Biochemist: The target is a CBM2 domain-containing protein from Actinomycetes, with this sequence: MEEPYMSRIGRVLMGVALTLAGIAGPAGAARADATGAACEVTYRAFRYTGGFTAGITISNTGTVAIYGWTFRFPLDTSATVVDMWNADLESDTGTIVAHDLGWNADVLPGKAIDIGFRADGTSGTPSSFTVNDLPCQVAA

The starting minibinder is: DDRSESDIQVLIEILEKIAELAERLEAAGSSGMSEATRRWLRSELRFLIQLAARFLRHILRRRRRRQ

A model of the two together, with the target as the first chain:
């Protein structure tokens, strides 16, 4: 009788609570910061034999200004970023890590910045992006 | 150096694709292409032109720093 009693009552109550929490903040999706911080990323790439070149727009869609940023996104491990513009590249494989250059460090609400890179290898569109550990919405 | 030659080759690839898509849009003229496809072509052209310009500016900035 281990499963019916404990599983049944516990699962129902926890399931309802998790469902309500999930409605307020979906578990598998990017969320806005409780302080009103939010970001959106557009990622597009041009692919050719042996590599690709990508353009990225990072938009501040929240009500809180960004003052200095660290930008992160995954690429397939077969891909290596060989050059990046408008950002200071720190990590060039796996989880890509890049920083502002000072002149583009401030992204006020409603504003956006553009960065780009050239890579060897192949990778699809990254599944997620973060700015200062805030998950960004991915625009279509 | 080898990076400079690779950069130029990539820029040529982008410019050739721009030319190809521009010709497709022009040839579509008054018929034979859906409005959704036409919007996609215009969007792709805007992306590639912006990509080429930003990439070229980056190459030129990098060359000045090496001098």
């Amino acid at each position: 009788m281990e499963e019916p009693y404990m599983s049944r009552i516990g699962r129902v109550l926890m399931g309802v609570a998790l469902t309500l929490a999930g409605i307020a903040g979906p578990a598998g999706a990017a969320r806005a910061d409780a302080t009103g911080a939010a970001c959106e990323v557009t990622y597009r790439a041009f692919r050719y034999t042996g590599g690709f070149t990508a353009g990225i727009t990072i938009s501040n869609t929240g009500t809180v200004a960004i003052y200095g940023w660290t930008f992160r996104f995954p690429l397939d491990t077969s891909a290596t970023v060989v050059d990046m513009w408008n950002a200071d590249l720190e990590s060039d494989t796996g989880t890509i890590v890049a920083h502002d250059l000072g002149w583009n460090a401030d992204v006020l609400p409603g504003k956006a910045i553009d960065i780009g890179f050239r890579a060897d290898g192949t990778s699809g569109t990254p599944s997620s992006f973060t700015v200062n550990d805030l998950p960004c919405q991915v625009a279509a | 150096d080898d990076r400079s030659e690779s950069d130029i080759q990539v820029l040529i690839e982008i410019l050739e694709k721009i030319a190809e898509l521009a010709e497709r849009l022009e040839a579509a003229g008054s018929s034979g292409m859906s409005e959704a496809t036409r919007r996609w072509l215009r969007s792709e052209l805007r992306f590639l032109i912006q990509l080429a310009a930003r990439f070229l500016r980056h190459i030129l900035r990098r060359r000045r720093r090496r001098q």

Structural biologist: Every structure and outcome here is a computational prediction, not a laboratory measurement.

Biochemist: What does F55Q+H58N do in the binder's second helix?

Structural biologist: It is predicted to diminish binding sharply. Originally both rings rest against target W85, and H58 also packs against and hydrogen-bonds to target D83. The variant cannot be placed reliably on the target. Losing ring packing is a plausible cause, but neither substitution can be singled out.

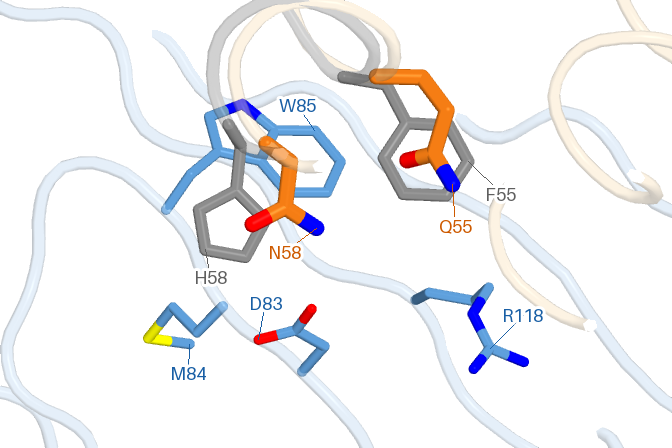
F55Q+H58N laid onto the earlier pose near target D83, W85 and R118, with old side chains gray, new ones orange and target residues blue. Each close-up shows one of several predicted models, with close polar atoms joined by dashes; the text counts only contacts that most of the models share.

Biochemist: What about S6P+R54L, one substitution in each helix?

Structural biologist: That variant is predicted to bind far more weakly. Proline, like serine, only grazes target R118. Leucine keeps the arginine's contact with target W85 but loses its packing and salt bridge with target D114. That loss may be responsible, though proline can also disturb a helix.

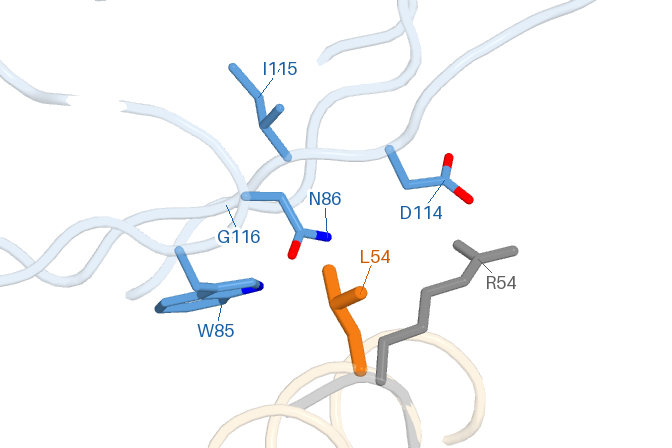
R54L near target W85 and D114, with the old binder laid onto the new pose.

Biochemist: And S6K, in the first helix?

Structural biologist: It is predicted to boost binding, and becomes the running best. Lysine lies against target R118, which serine hardly reaches. Lysine and arginine are both positive, so any benefit presumably comes from the longer chain's packing.

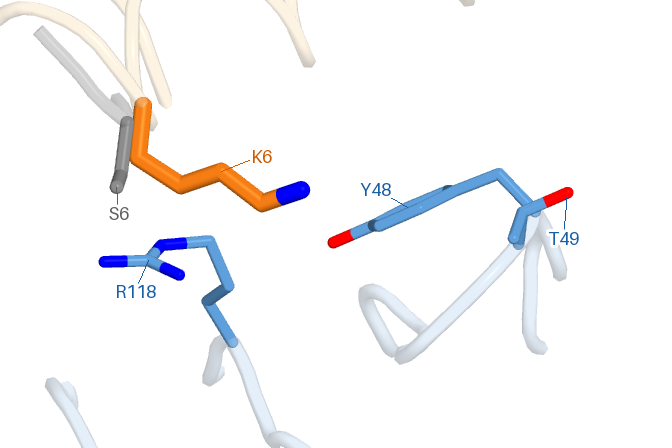
S6K near target Y48, T49 and R118.

Biochemist: How does F55Y fare on that background?

Structural biologist: It is predicted to be harmless, with no real gain, and is not kept. Tyrosine preserves the packing against target W85, and its hydroxyl offers a polar group. A hydrogen bond to target R118 appears, but seemingly adds little.

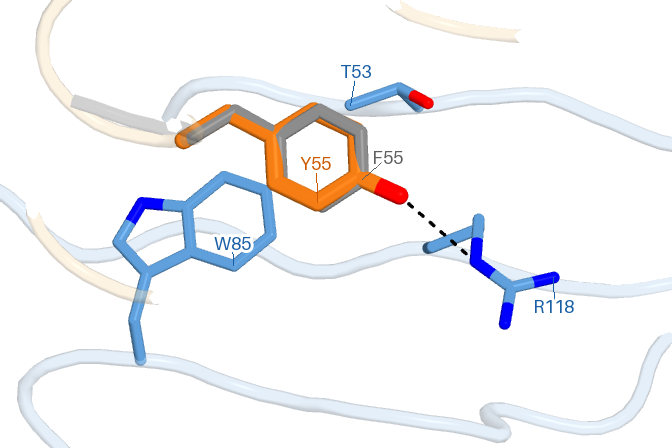
F55Y beside target T53, W85 and R118.

Biochemist: What happens with R54H?

Structural biologist: This is predicted to destabilize the complex greatly. Arginine's packing and salt bridge with target D114 give way to histidine's contact with target W85, and the binder shifts. Histidine, shorter and mostly neutral, probably cannot replace the charge pairing.

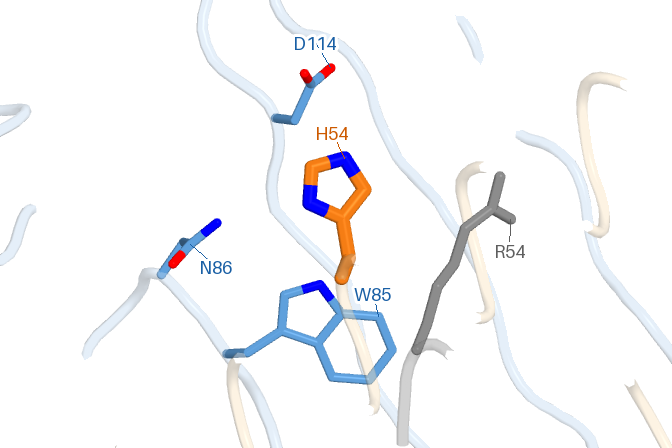
R54H near target W85, N86 and D114.

Biochemist: And F55M+H58K?

Structural biologist: The pair is predicted to be very harmful. Flexible chains replace the rings that meet target W85, including the histidine bonded to target D83. No dependable bound arrangement emerges, so the new contacts are unknown.

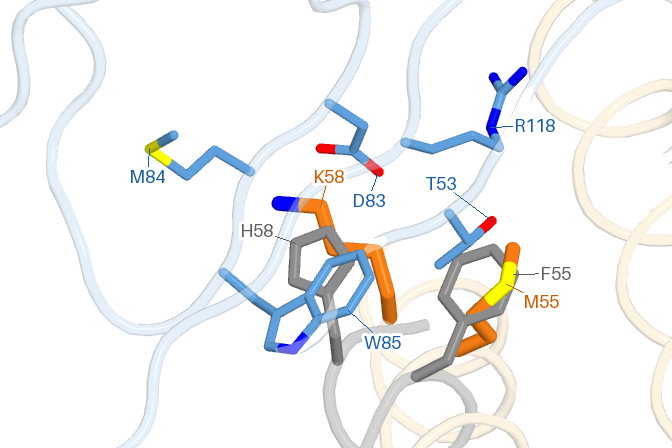
F55M+H58K near target D83, W85 and R118.

Biochemist: What does F47W do, earlier in the second helix?

Structural biologist: It is predicted to diminish binding. Phenylalanine sits against target strand residues R44 and A45, and tryptophan keeps those contacts while also reaching target F46. The contacts don't explain the decline, though the larger ring may fit less comfortably.

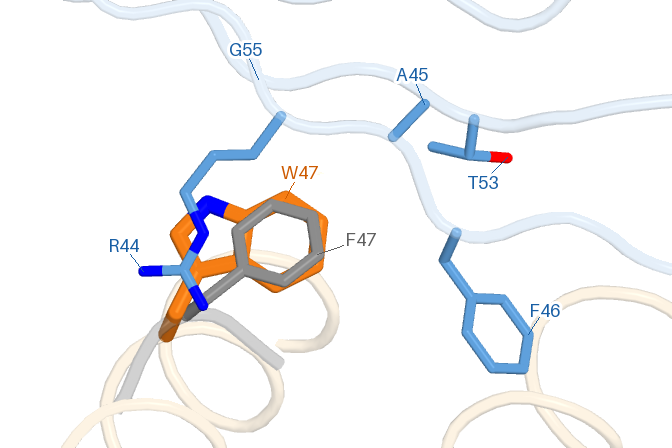
F47W beside target R44, A45 and F46.

Biochemist: How about K6Q+R62S?

Structural biologist: This variant is predicted to bind more weakly. Glutamine only brushes target R118, where lysine packs, and serine loses the second helix's salt bridge to target D83. Binder R3 also comes near the like charge of target R118. Any of these could contribute.

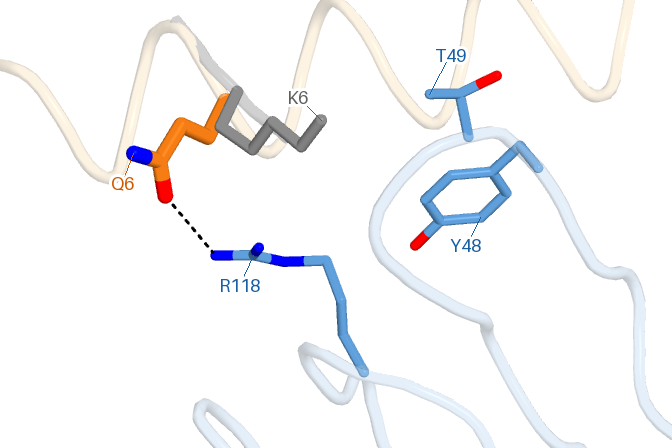
K6Q near target Y48, T49 and R118.

Biochemist: And R62H alone?

Structural biologist: It is predicted to destabilize the complex. Histidine makes no lasting target contact, the binder moves, and binder R3 again approaches target R118. With binder K6 still present, this suggests that the lost salt bridge to target D83 matters.

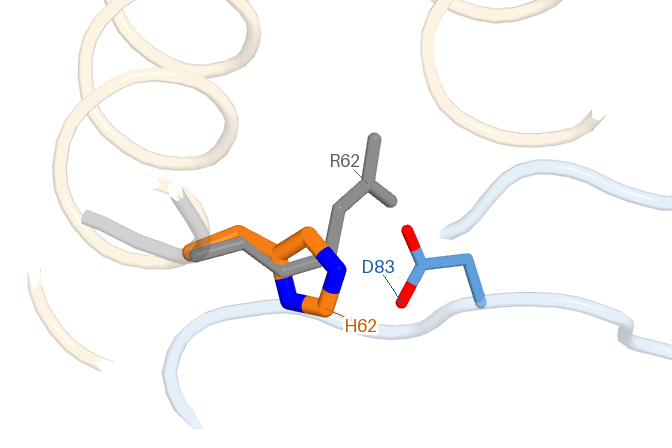
R62H shown with target D83.

Biochemist: What does H58R do?

Structural biologist: It is predicted to diminish binding severely. Arginine might seem a natural partner for target D83, yet the variant has no reliable placement. Histidine's compact ring, which hydrogen-bonds to that aspartate while packing against target W85, probably matters more than positive charge.

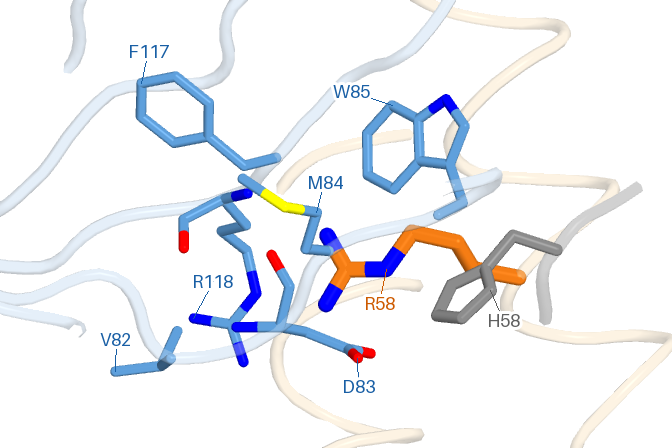
H58R laid onto the earlier pose near target D83, W85 and R118.

Biochemist: And F55L?

Structural biologist: Binding is predicted to stay about the same, so the running best keeps phenylalanine. Leucine also packs against target W85, suggesting that this position needs hydrophobic surface but not necessarily a ring.

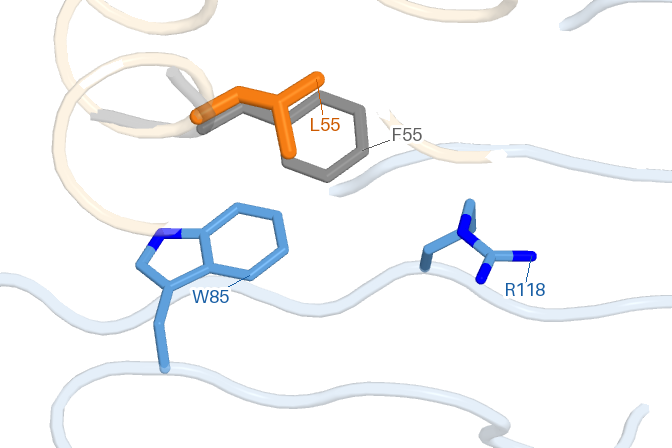
F55L beside target W85 and R118.

Biochemist: What about W40E+R66A, toward opposite ends of the second helix?

Structural biologist: The variant is predicted to bind more tightly, and both substitutions join S6K in the running best. Neither position has a steady target contact before or after, so contacts don't explain the gain. Both make the binder's net charge more negative, which might help, but their effects cannot be separated.

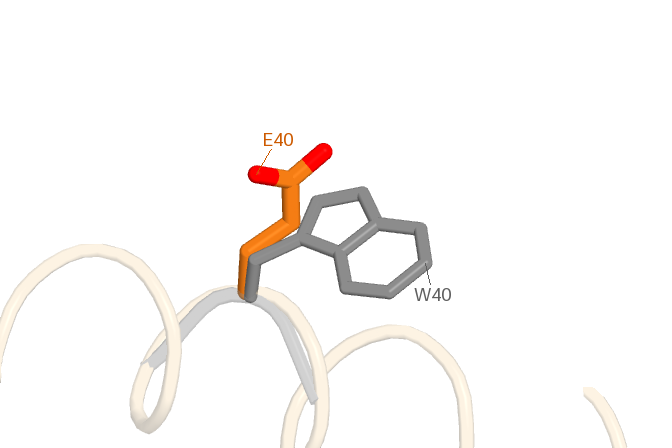
W40E with the old binder laid onto the new pose and no target residue close enough to draw.

Biochemist: How does R54H fare on this new background?

Structural biologist: It is again predicted to be very harmful. Histidine touches target W85 but gives up arginine's packing and salt bridge with target D114. The repeat strengthens the inference that this charge pair is important.

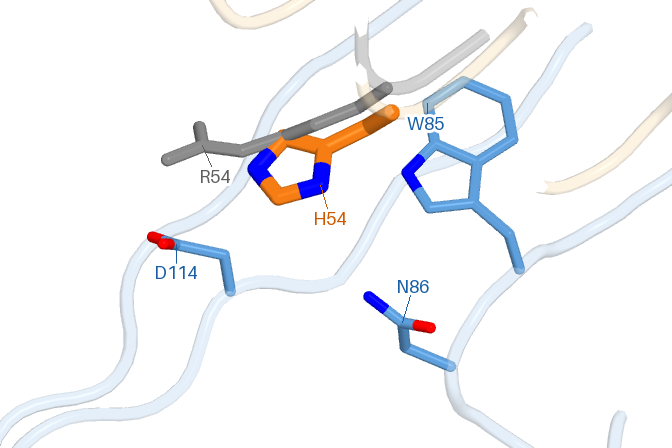
R54H beside target W85, N86 and D114.

Biochemist: And F55Y+H58K?

Structural biologist: Together they are predicted to destabilize the complex greatly. Both positions lose their packing against target W85. Tyrosine stays against target R118 and hydrogen-bonds to target T53, while lysine forms a salt bridge with target D83. The binder shifts: its E13 gains hydrogen bonding to target T49, but its D7 loses a salt bridge to target R118 and its R54 stops packing against target D114. The new polar contacts apparently don't compensate.

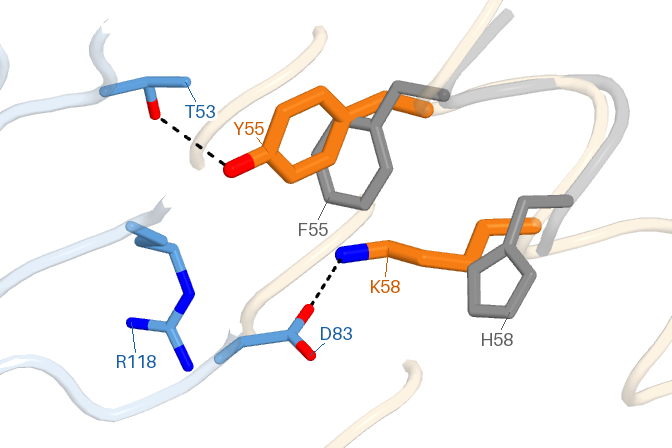
F55Y+H58K near target T53, D83 and R118, with the old binder laid onto the new pose.

Biochemist: What does M33L do in the binder's loop?

Structural biologist: It is predicted to be harmless but no help, and is not carried forward. Neither hydrophobic side chain makes a persistent contact with the target.

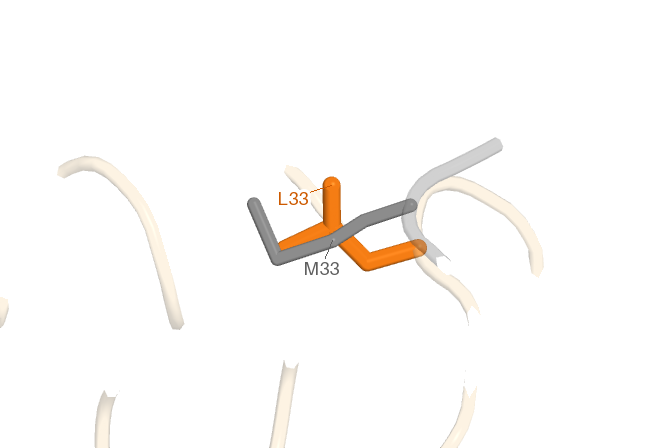
M33L, with no target residue close enough to draw.

Biochemist: And K17E+M33L?

Structural biologist: That variant is predicted to bind about as tightly, so the running best stands. The loop leucine still doesn't engage the target. In the first helix, glutamate rests against target F46 just as lysine does, suggesting that the side chain's carbon portion counts more than its charge.

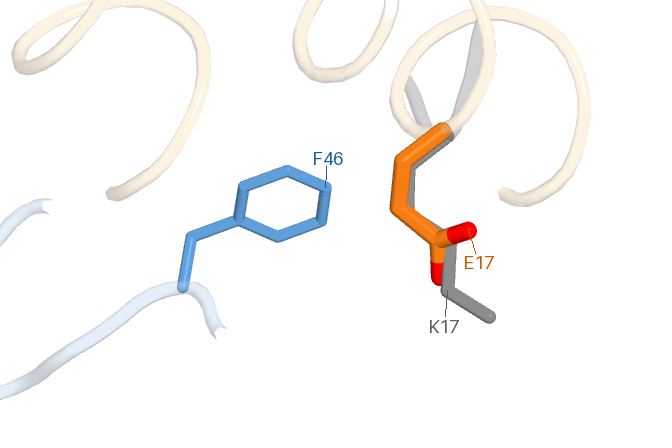
K17E beside target F46.

Biochemist: What about H58K by itself?

Structural biologist: It is predicted to bind far more weakly. Lysine forms a salt bridge with target D83, but loses histidine's packing there and against target W85, and sits near positive target R118. The binder shifts, its E13 bonding to target T49, its F47 trading target A45 for A54, and its D7 losing the bridge to target R118. This substitution alone could therefore account for the outcomes of the earlier pairs containing it.

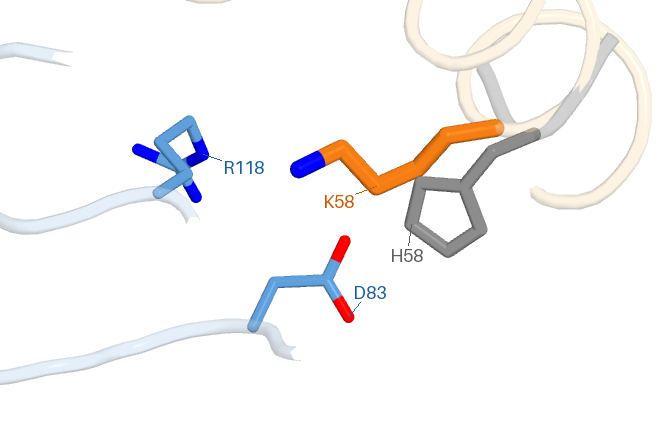
H58K near target D83 and R118, with the old binder laid onto the new pose.

Biochemist: How does G32R fare in the loop?

Structural biologist: It is predicted to leave binding essentially unchanged, and is not kept. Neither glycine nor arginine settles against the target, which may be why the added bulk and charge are tolerated.

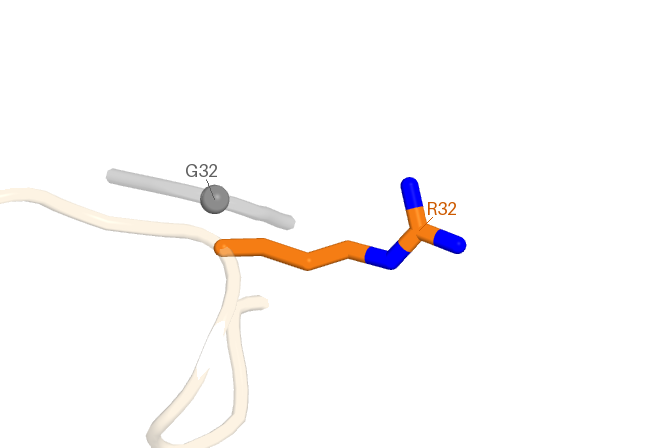
G32R, with no target residue close enough to draw.

Biochemist: And H58W?

Structural biologist: It is predicted to be harmful, though less so than lysine or arginine. Tryptophan preserves the packing against target D83 and W85 but loses the hydrogen bond to D83, while binder R54 gains contact with target W85. A ring alone seems to do only part of histidine's job.

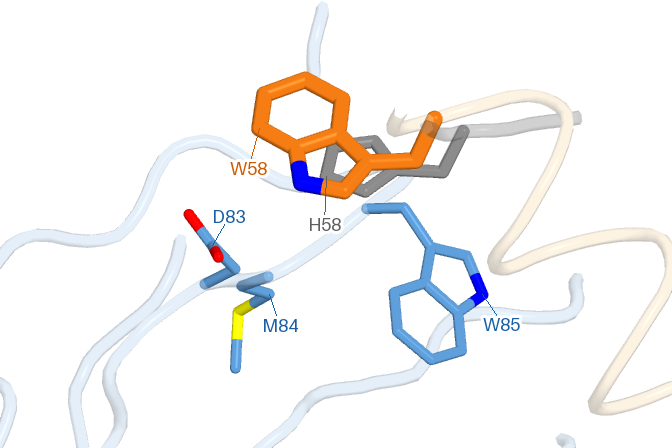
H58W beside target D83, M84 and W85.

Biochemist: Which design comes out best overall?

Structural biologist: The one carrying S6K+W40E+R66A, which is predicted to bind much more tightly than the start and has a confidently modelled interface. Its sequence is: DDRSEKDIQVLIEILEKIAELAERLEAAGSSGMSEATRRELRSELRFLIQLAARFLRHILRRRRRAQ

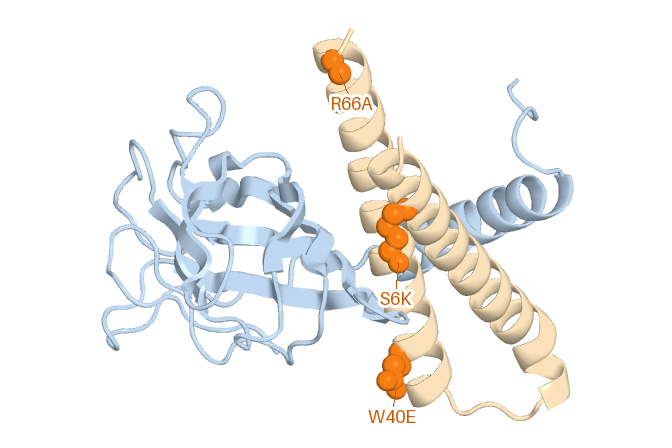
The whole final complex, with the target pale blue, the binder pale orange and side chains that differ from the start as orange spheres.

Biochemist: So what does this target want from a binder?

Structural biologist: The predictions favor hydrophobic packing across the target's strands, bordered by specific polar contacts. On the binder's second helix, they favor histidine at 58 to meet target D83 and W85, arginine at 54 for target D114, and arginine at 62 for target D83. Position 55 accepts phenylalanine, tyrosine or leucine against target W85, while 47 prefers phenylalanine to tryptophan.

On the first helix, lysine is favored at 6, beside target R118, and 17 appears to accept either charge. Binder V10, I14, L48 and L51 cover target Y48, F46, T53 and W85, binder D7 pairs with target R118, and binder S43 hydrogen-bonds to target R44, though no variant tests these positions. Away from the interface, E40 with A66 is favored as a pair, and the loop substitutions make little difference.

The predictions argue against removing the salt bridges at binder positions 54 and 62, or replacing histidine 58 with a long, positive side chain, even one that can pair with target D83.